# Designing a nanobody against a DUF2187 domain-containing protein

Target, a DUF2187 domain-containing protein: MLNIEVGKSYICKPIGVTNEVVGYIEHTYTNTAVVLVESYEQCDHFVIDEKQFRVLVKLTDIYAPVEMVS

Starting nanobody, numbered sequentially along the chain: QLQLQESGPGLVKPSETLSLTCTVSGGSSSIIGNAWGWIRQPPGKGLEWIGHIYFTGRAYYNPSLENRVTISVDTSKNQFSLKLSSVTAADTAVYYCARGDIKAYRLDFGGVRGQGTLVTVSS

Modelled complex:
Amino acid sequence: MLNIEVGKSYICKPIGVTNEVVGYIEHTYTNTAVVLVESYEQCDHFVIDEKQFRVLVKLTDIYAPVEMVS
Amino acid sequence: QLQLQESGPGLVKPSETLSLTCTVSGGSSSIIGNAWGWIRQPPGKGLEWIGHIYFTGRAYYNPSLENRVTISVDTSKNQFSLKLSSVTAADTAVYYCARGDIKAYRLDFGGVRGQGTLVTVSS
């Protein structure tokens, strides 16, 4: 079971963005989180830039924490 | 076509700071929008992830090294850097810079990397 922690980075699929991103969890709501984007596919650049690098992600679309040690 | 090139001194004295720079060039890729990592391979051993930095300046480090390592990014120069302080012979390794790519729900540094540079820690 994935424990989503504010202040940590996750691989996730944001609402309105084509590809997965790496993002930092800023805040959580009942079913979504606000995520600050840290890494993304260049084809998504304009959408992410328009959102000022802050995207909304369903909690079920937060897939994995970014691991520090393999 | 994207290229990563490590640069810096190949010999560092014990207790001093190892300092490397990675220059990103070619293709349409830039520092912006990507994660960038440092990996090393000590002689006869496997690859060890040192840390990575996002274009935003947020860095993450291997816990075994985190008190000695600093990774920085300079988006205007398309460069990111590694400083590893208080080195010992155990820090002798081939050092690689790499781009992070999302694969199978992981951030992976094995796909796009430089040729590597040997850094020897010796008196």

Every structure and every effect on binding described here was predicted by computer rather than measured.

## CDR3 and target Glu20

The first variant, Tyr105→Arg in the binder's CDR3, was predicted to bind far better and became the incumbent. Tyrosine had rested against target Glu20 and Tyr63. Arginine kept both contacts and added a salt bridge to Glu20. This charge pairing probably explained the gain, which came even though binder Arg58 and Tyr60 lost hydrogen bonds to target Gly7 and Ser9, respectively.

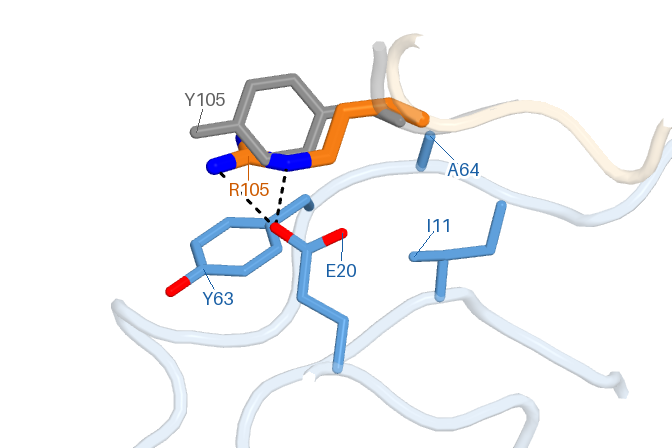
Tyr105→Arg, with the old side chain gray, the new one orange, and target Ile11, Glu20, Tyr63 and Ala64 blue. These views use one predicted model apiece and draw its polar contacts as dashes; the text counts only contacts that most of the models share.

Together, Ile102→Leu and Leu107→Phe were predicted to be harmless but no improvement, so neither was kept. Leu102 stayed against target Ile11, Glu20 and Val21 but left Val22, which Phe107 reached while retaining Val66. The two CDR3 side chains may simply have redistributed the same largely hydrophobic surface between them.

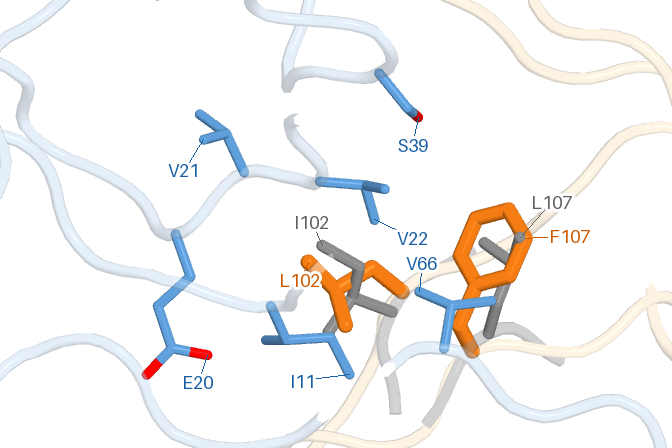
Ile102→Leu and Leu107→Phe near target Ile11, Val21, Val22 and Val66.

## The CDR1 backbone

Gly33→Asp was predicted to bind far worse. Its backbone hydrogen bond with target Tyr40 survived, but the new side chain leaned on that tyrosine, and binder Phe55 lost contact with it. A plausible reading was that such a close backbone approach left little room for a charged side chain.

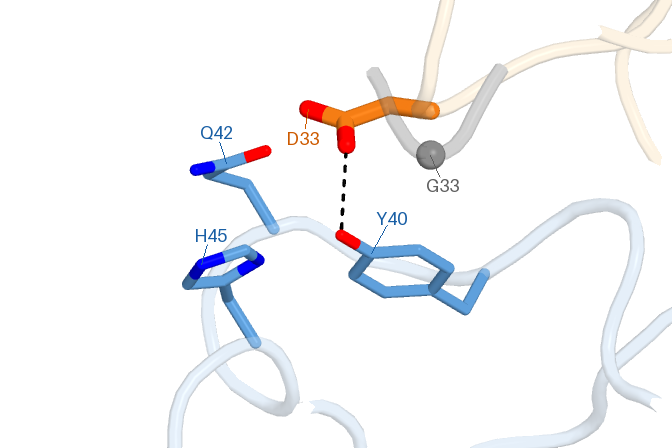
Gly33→Asp beside target Tyr40, Gln42 and His45.

## Side chains of CDR3 and CDR2

Arg105→Gly underperformed the incumbent in silico by a wide margin. Glycine only grazed target Ile11, giving up both the Glu20 salt bridge and the contact with Tyr63. Added loop flexibility may also have carried a cost.

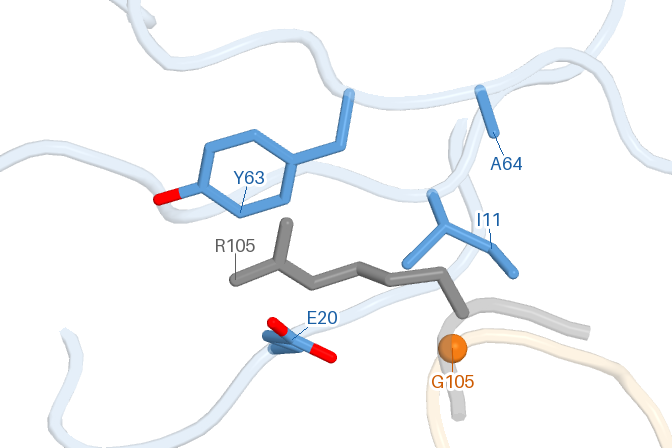
Arg105→Gly with target Ile11, Glu20 and Tyr63.

The pair Tyr54→Trp and Ile102→Ala was predicted to be very harmful. In the incumbent, Tyr54 of CDR2 lay against target Val22 and Glu38, while Ile102 covered Ile11, Glu20, Val21 and Val22. The variant could not be placed reliably on the target, so crowding by tryptophan and a gap left by alanine remained guesses.

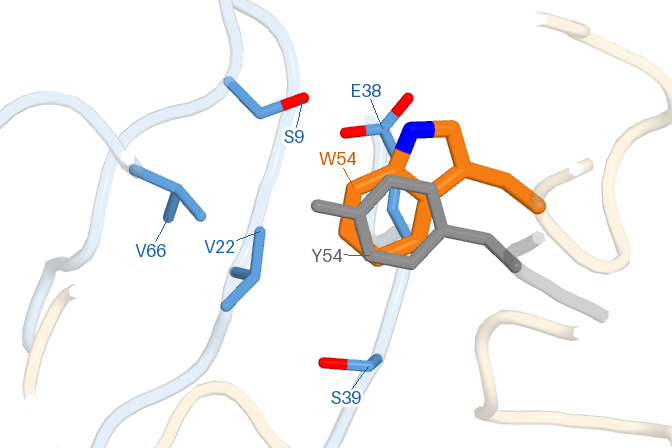
Tyr54→Trp with target Val22, Glu38 and Ser39.

With Arg105→Asn and Arg106→Ile, the nanobody was predicted to bind worse. Asn105 abandoned target Glu20 and Tyr63 for Ala64 and hydrogen bonds to the backbone of Pro65 and Glu67. Ile106 met target Val69, whereas arginine had only brushed Ile11. CDR3 thus gained contacts along the target's C-terminal stretch, but these apparently did not repay the lost salt bridge and binder Ile102's withdrawal from Ile11 and Glu20.

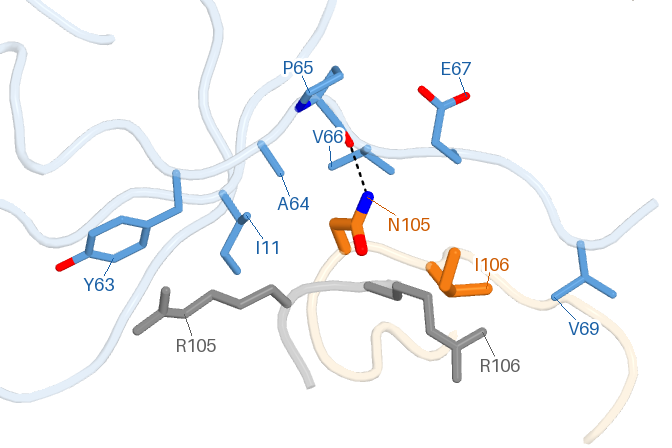
Arg105→Asn and Arg106→Ile with target Tyr63, Ala64, Pro65, Glu67 and Val69.

Combining Tyr54→Leu with Arg105→Gly gave far worse predicted binding. Leucine still touched target Val22 and Glu38, but glycine again forfeited the salt bridge, and binder Trp49 and Tyr60 came away from target Met68. Since the glycine edit alone had been very harmful, leucine's own effect could not be read.

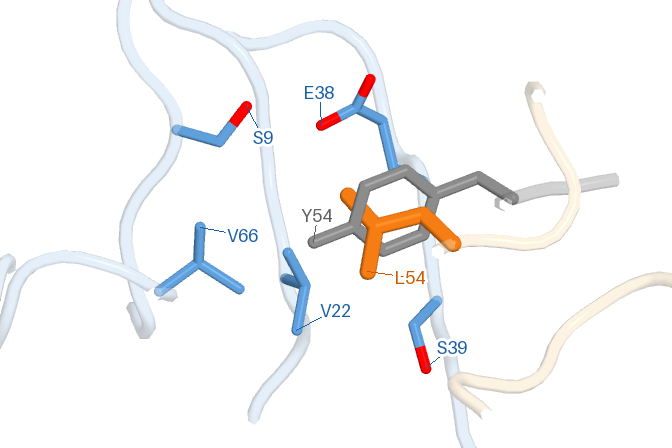
Tyr54→Leu near target Val22, Glu38 and Ser39.

The CDR2 edits Tyr54→Phe and Arg58→Tyr underperformed in silico. Phe54 retained target Val22 and Glu38 and added Ser39 and Val66. Tyr58 stayed against target Tyr24 but lacked arginine's hydrogen bond to Ser9 and salt bridge to Glu38. Those polar losses were the likelier cause, although neither edit was tried alone.

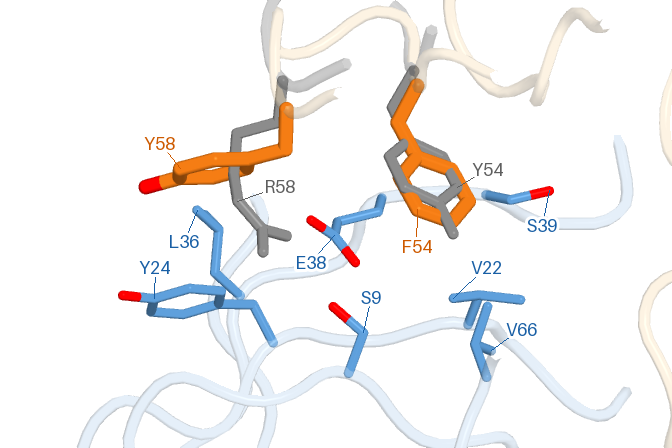
Tyr54→Phe and Arg58→Tyr with target Ser9, Val22, Tyr24 and Glu38.

Asn34→Val with Arg105→Leu was predicted to be strongly harmful. Position 34 of CDR1 only skimmed the surface around target Glu38 and Ser39, before and after. Leu105 preserved the contact with target Tyr63 but lost Glu20, suggesting that hydrophobic contact there was no substitute for a positive charge.

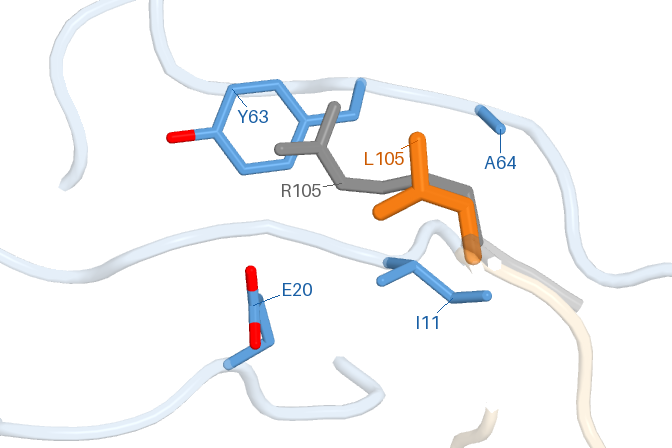
Arg105→Leu beside target Ile11, Glu20 and Tyr63.

On its own, Tyr54→Asn was predicted to bind far worse. Asparagine gained a hydrogen bond to target Glu38 but no longer reached Val22, and binder Leu107 lost target Val66. Covering nonpolar surface with a ring seemed worth more than the new hydrogen bond, which would have had to compete with water.

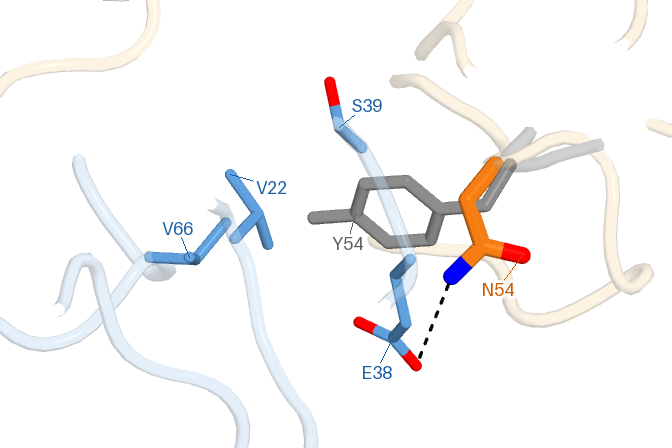
Tyr54→Asn with target Val22, Glu38, Ser39 and Val66.

## CDR1, CDR3 and the surfaces opposite them

The variant carrying Ile31→Leu and Arg106→Lys outperformed the incumbent in silico and replaced it, so both edits were carried forward alongside Arg105. Position 31 had no lasting target contact in either form. Where Arg106 had brushed target Ile11, lysine lay along Glu67 and Val69. Binder Leu107 also gained a backbone hydrogen bond with Glu67, and Arg105 reached Ile11. Closer pairing of CDR3 with the target's C-terminal strand was a reasonable explanation, but the two edits' contributions were not separated.

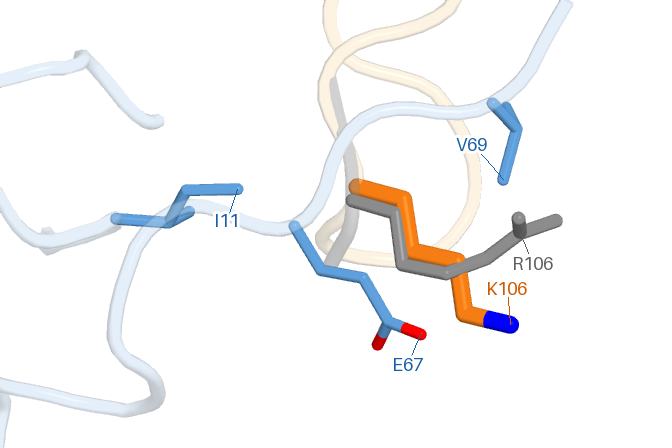
Arg106→Lys with target Ile11, Glu67 and Val69.

Against this new incumbent, Tyr54→Trp plus Arg105→Leu was predicted to bind far worse. Tyr54 had contacted target Val22, Glu38 and Ser39, while Arg105 had touched Ile11 and Tyr63 and paired with Glu20. No trustworthy arrangement of the complex emerged, as with the earlier Trp54 variant. Leu105 had previously allowed one, which cast suspicion on tryptophan's bulk without isolating it.

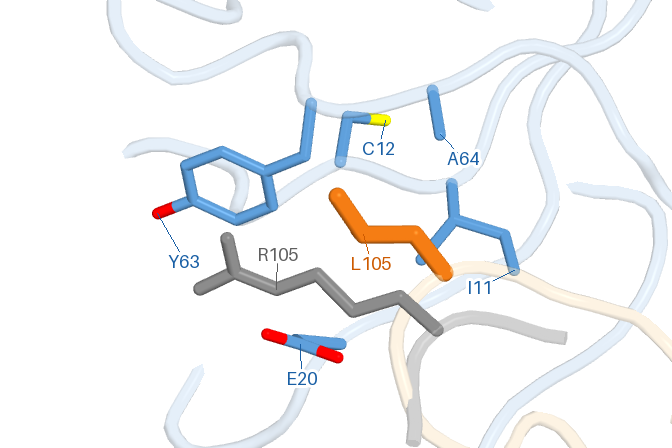
Arg105→Leu, with the variant overlaid on the earlier design's pose, near target Ile11, Glu20 and Tyr63.

Gly100→Tyr, near the start of CDR3, was predicted to be very harmful. Glycine had scarcely met target Ser39, and tyrosine reached Met68. However, binder Phe109 lost that same methionine, while Asp108 and Ile102 lost target Val69 and Ile11, respectively. The ring appeared to win its contact by displacing other parts of the loop.

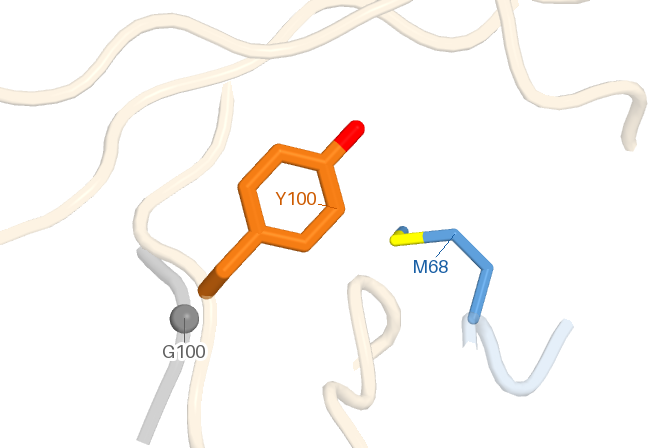
Gly100→Tyr next to target Met68.

Ile32→Phe together with Gly110→Asp greatly underperformed in silico. The backbone of Ile32 had hydrogen-bonded to target Gln42, whereas phenylalanine only grazed Tyr40 and Gln42. Asp110 lost glycine's light touch on target Val69 and Ser70. Binder Lys106 also left Val69, and Leu107 lost its backbone bond to Glu67, so either loop could have been responsible.

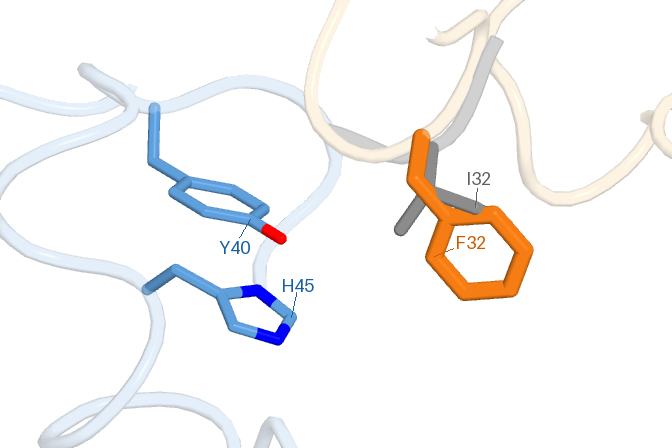
Ile32→Phe with target Tyr40 and His45.

The single edit Gly110→Leu was predicted to bind worse. Unlike glycine, which had skimmed target Val69 and Ser70, leucine found no consistent partner, and neighbouring binder Phe109 lost its backbone hydrogen bond with Val69. Both variants at position 110 had therefore lost some strand pairing, perhaps because glycine allowed a backbone shape that the other residues disfavored.

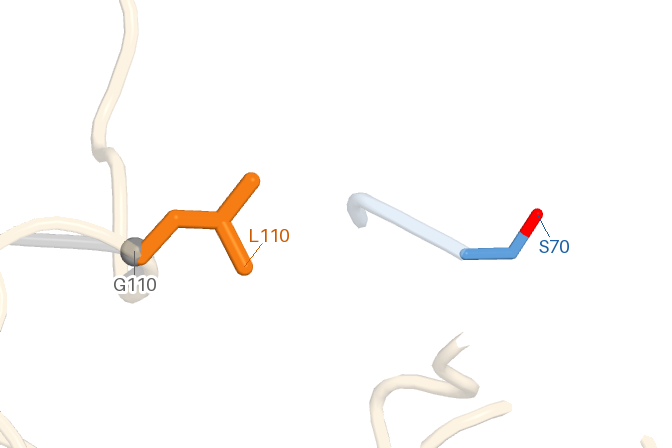
Gly110→Leu near target Ser70.

Arg105→Ile and Asp108→Gly were jointly predicted to be very harmful. Isoleucine exchanged arginine's contacts with target Ile11, Glu20 and Tyr63 for glancing ones around Val22 and Val66 to Met68. Gly108 lost aspartate's contact with target Val69 and only brushed Met68. Binder Ile102 and Leu107 also lost contacts, suggesting that much of CDR3 had been unseated.

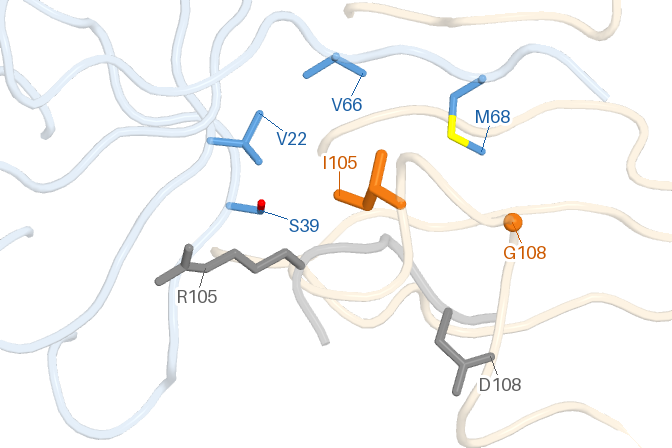
Arg105→Ile and Asp108→Gly, with the old binder overlaid on the new pose, near target Val22, Ser39, Val66 and Met68.

## The whole interface

The best design carried Ile31→Leu, Tyr105→Arg and Arg106→Lys. It was predicted to bind far better than the starting nanobody, with a confidently modelled interface.

Final sequence: QLQLQESGPGLVKPSETLSLTCTVSGGSSSLIGNAWGWIRQPPGKGLEWIGHIYFTGRAYYNPSLENRVTISVDTSKNQFSLKLSSVTAADTAVYYCARGDIKARKLDFGGVRGQGTLVTVSS

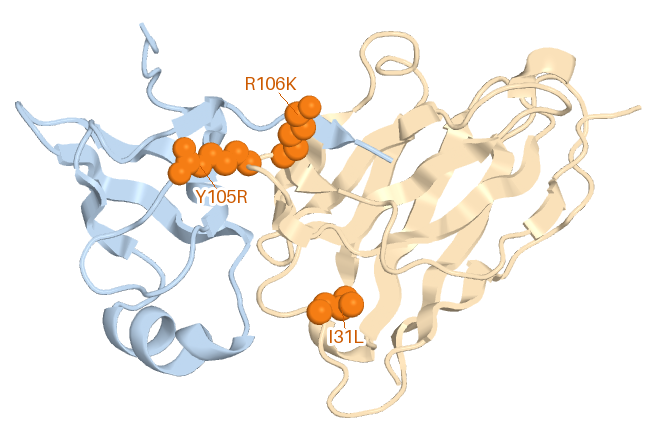
The final complex, with the target pale blue, the binder pale orange and the side chains changed from the start as orange spheres.

The predictions favored positive side chains opposite two target glutamates: binder Arg105 at Glu20 and, on less direct evidence, Arg58 at Glu38. They also favored hydrophobic cover for target Ile11, Val21, Val22 and Val66. This came from tyrosine at binder position 54 and sizeable nonpolar residues at 102 and 107, where leucine and phenylalanine were tolerated together.

Backbone hydrogen bonds completed the favored arrangement. Binder Ile32 and Gly33 bonded to target Gln42 and Tyr40, with binder Phe55 against that tyrosine. Binder Leu107 and Phe109 paired with the target strand from Glu67 to Val69, with lysine at 106 alongside.

The predictions argued against uncharged residues at binder position 105, a small polar residue or possibly tryptophan at 54, and the larger side chains tried in place of Gly33, Gly100 and Gly110. New contacts did not make up for losing either salt bridge or the strand pairing.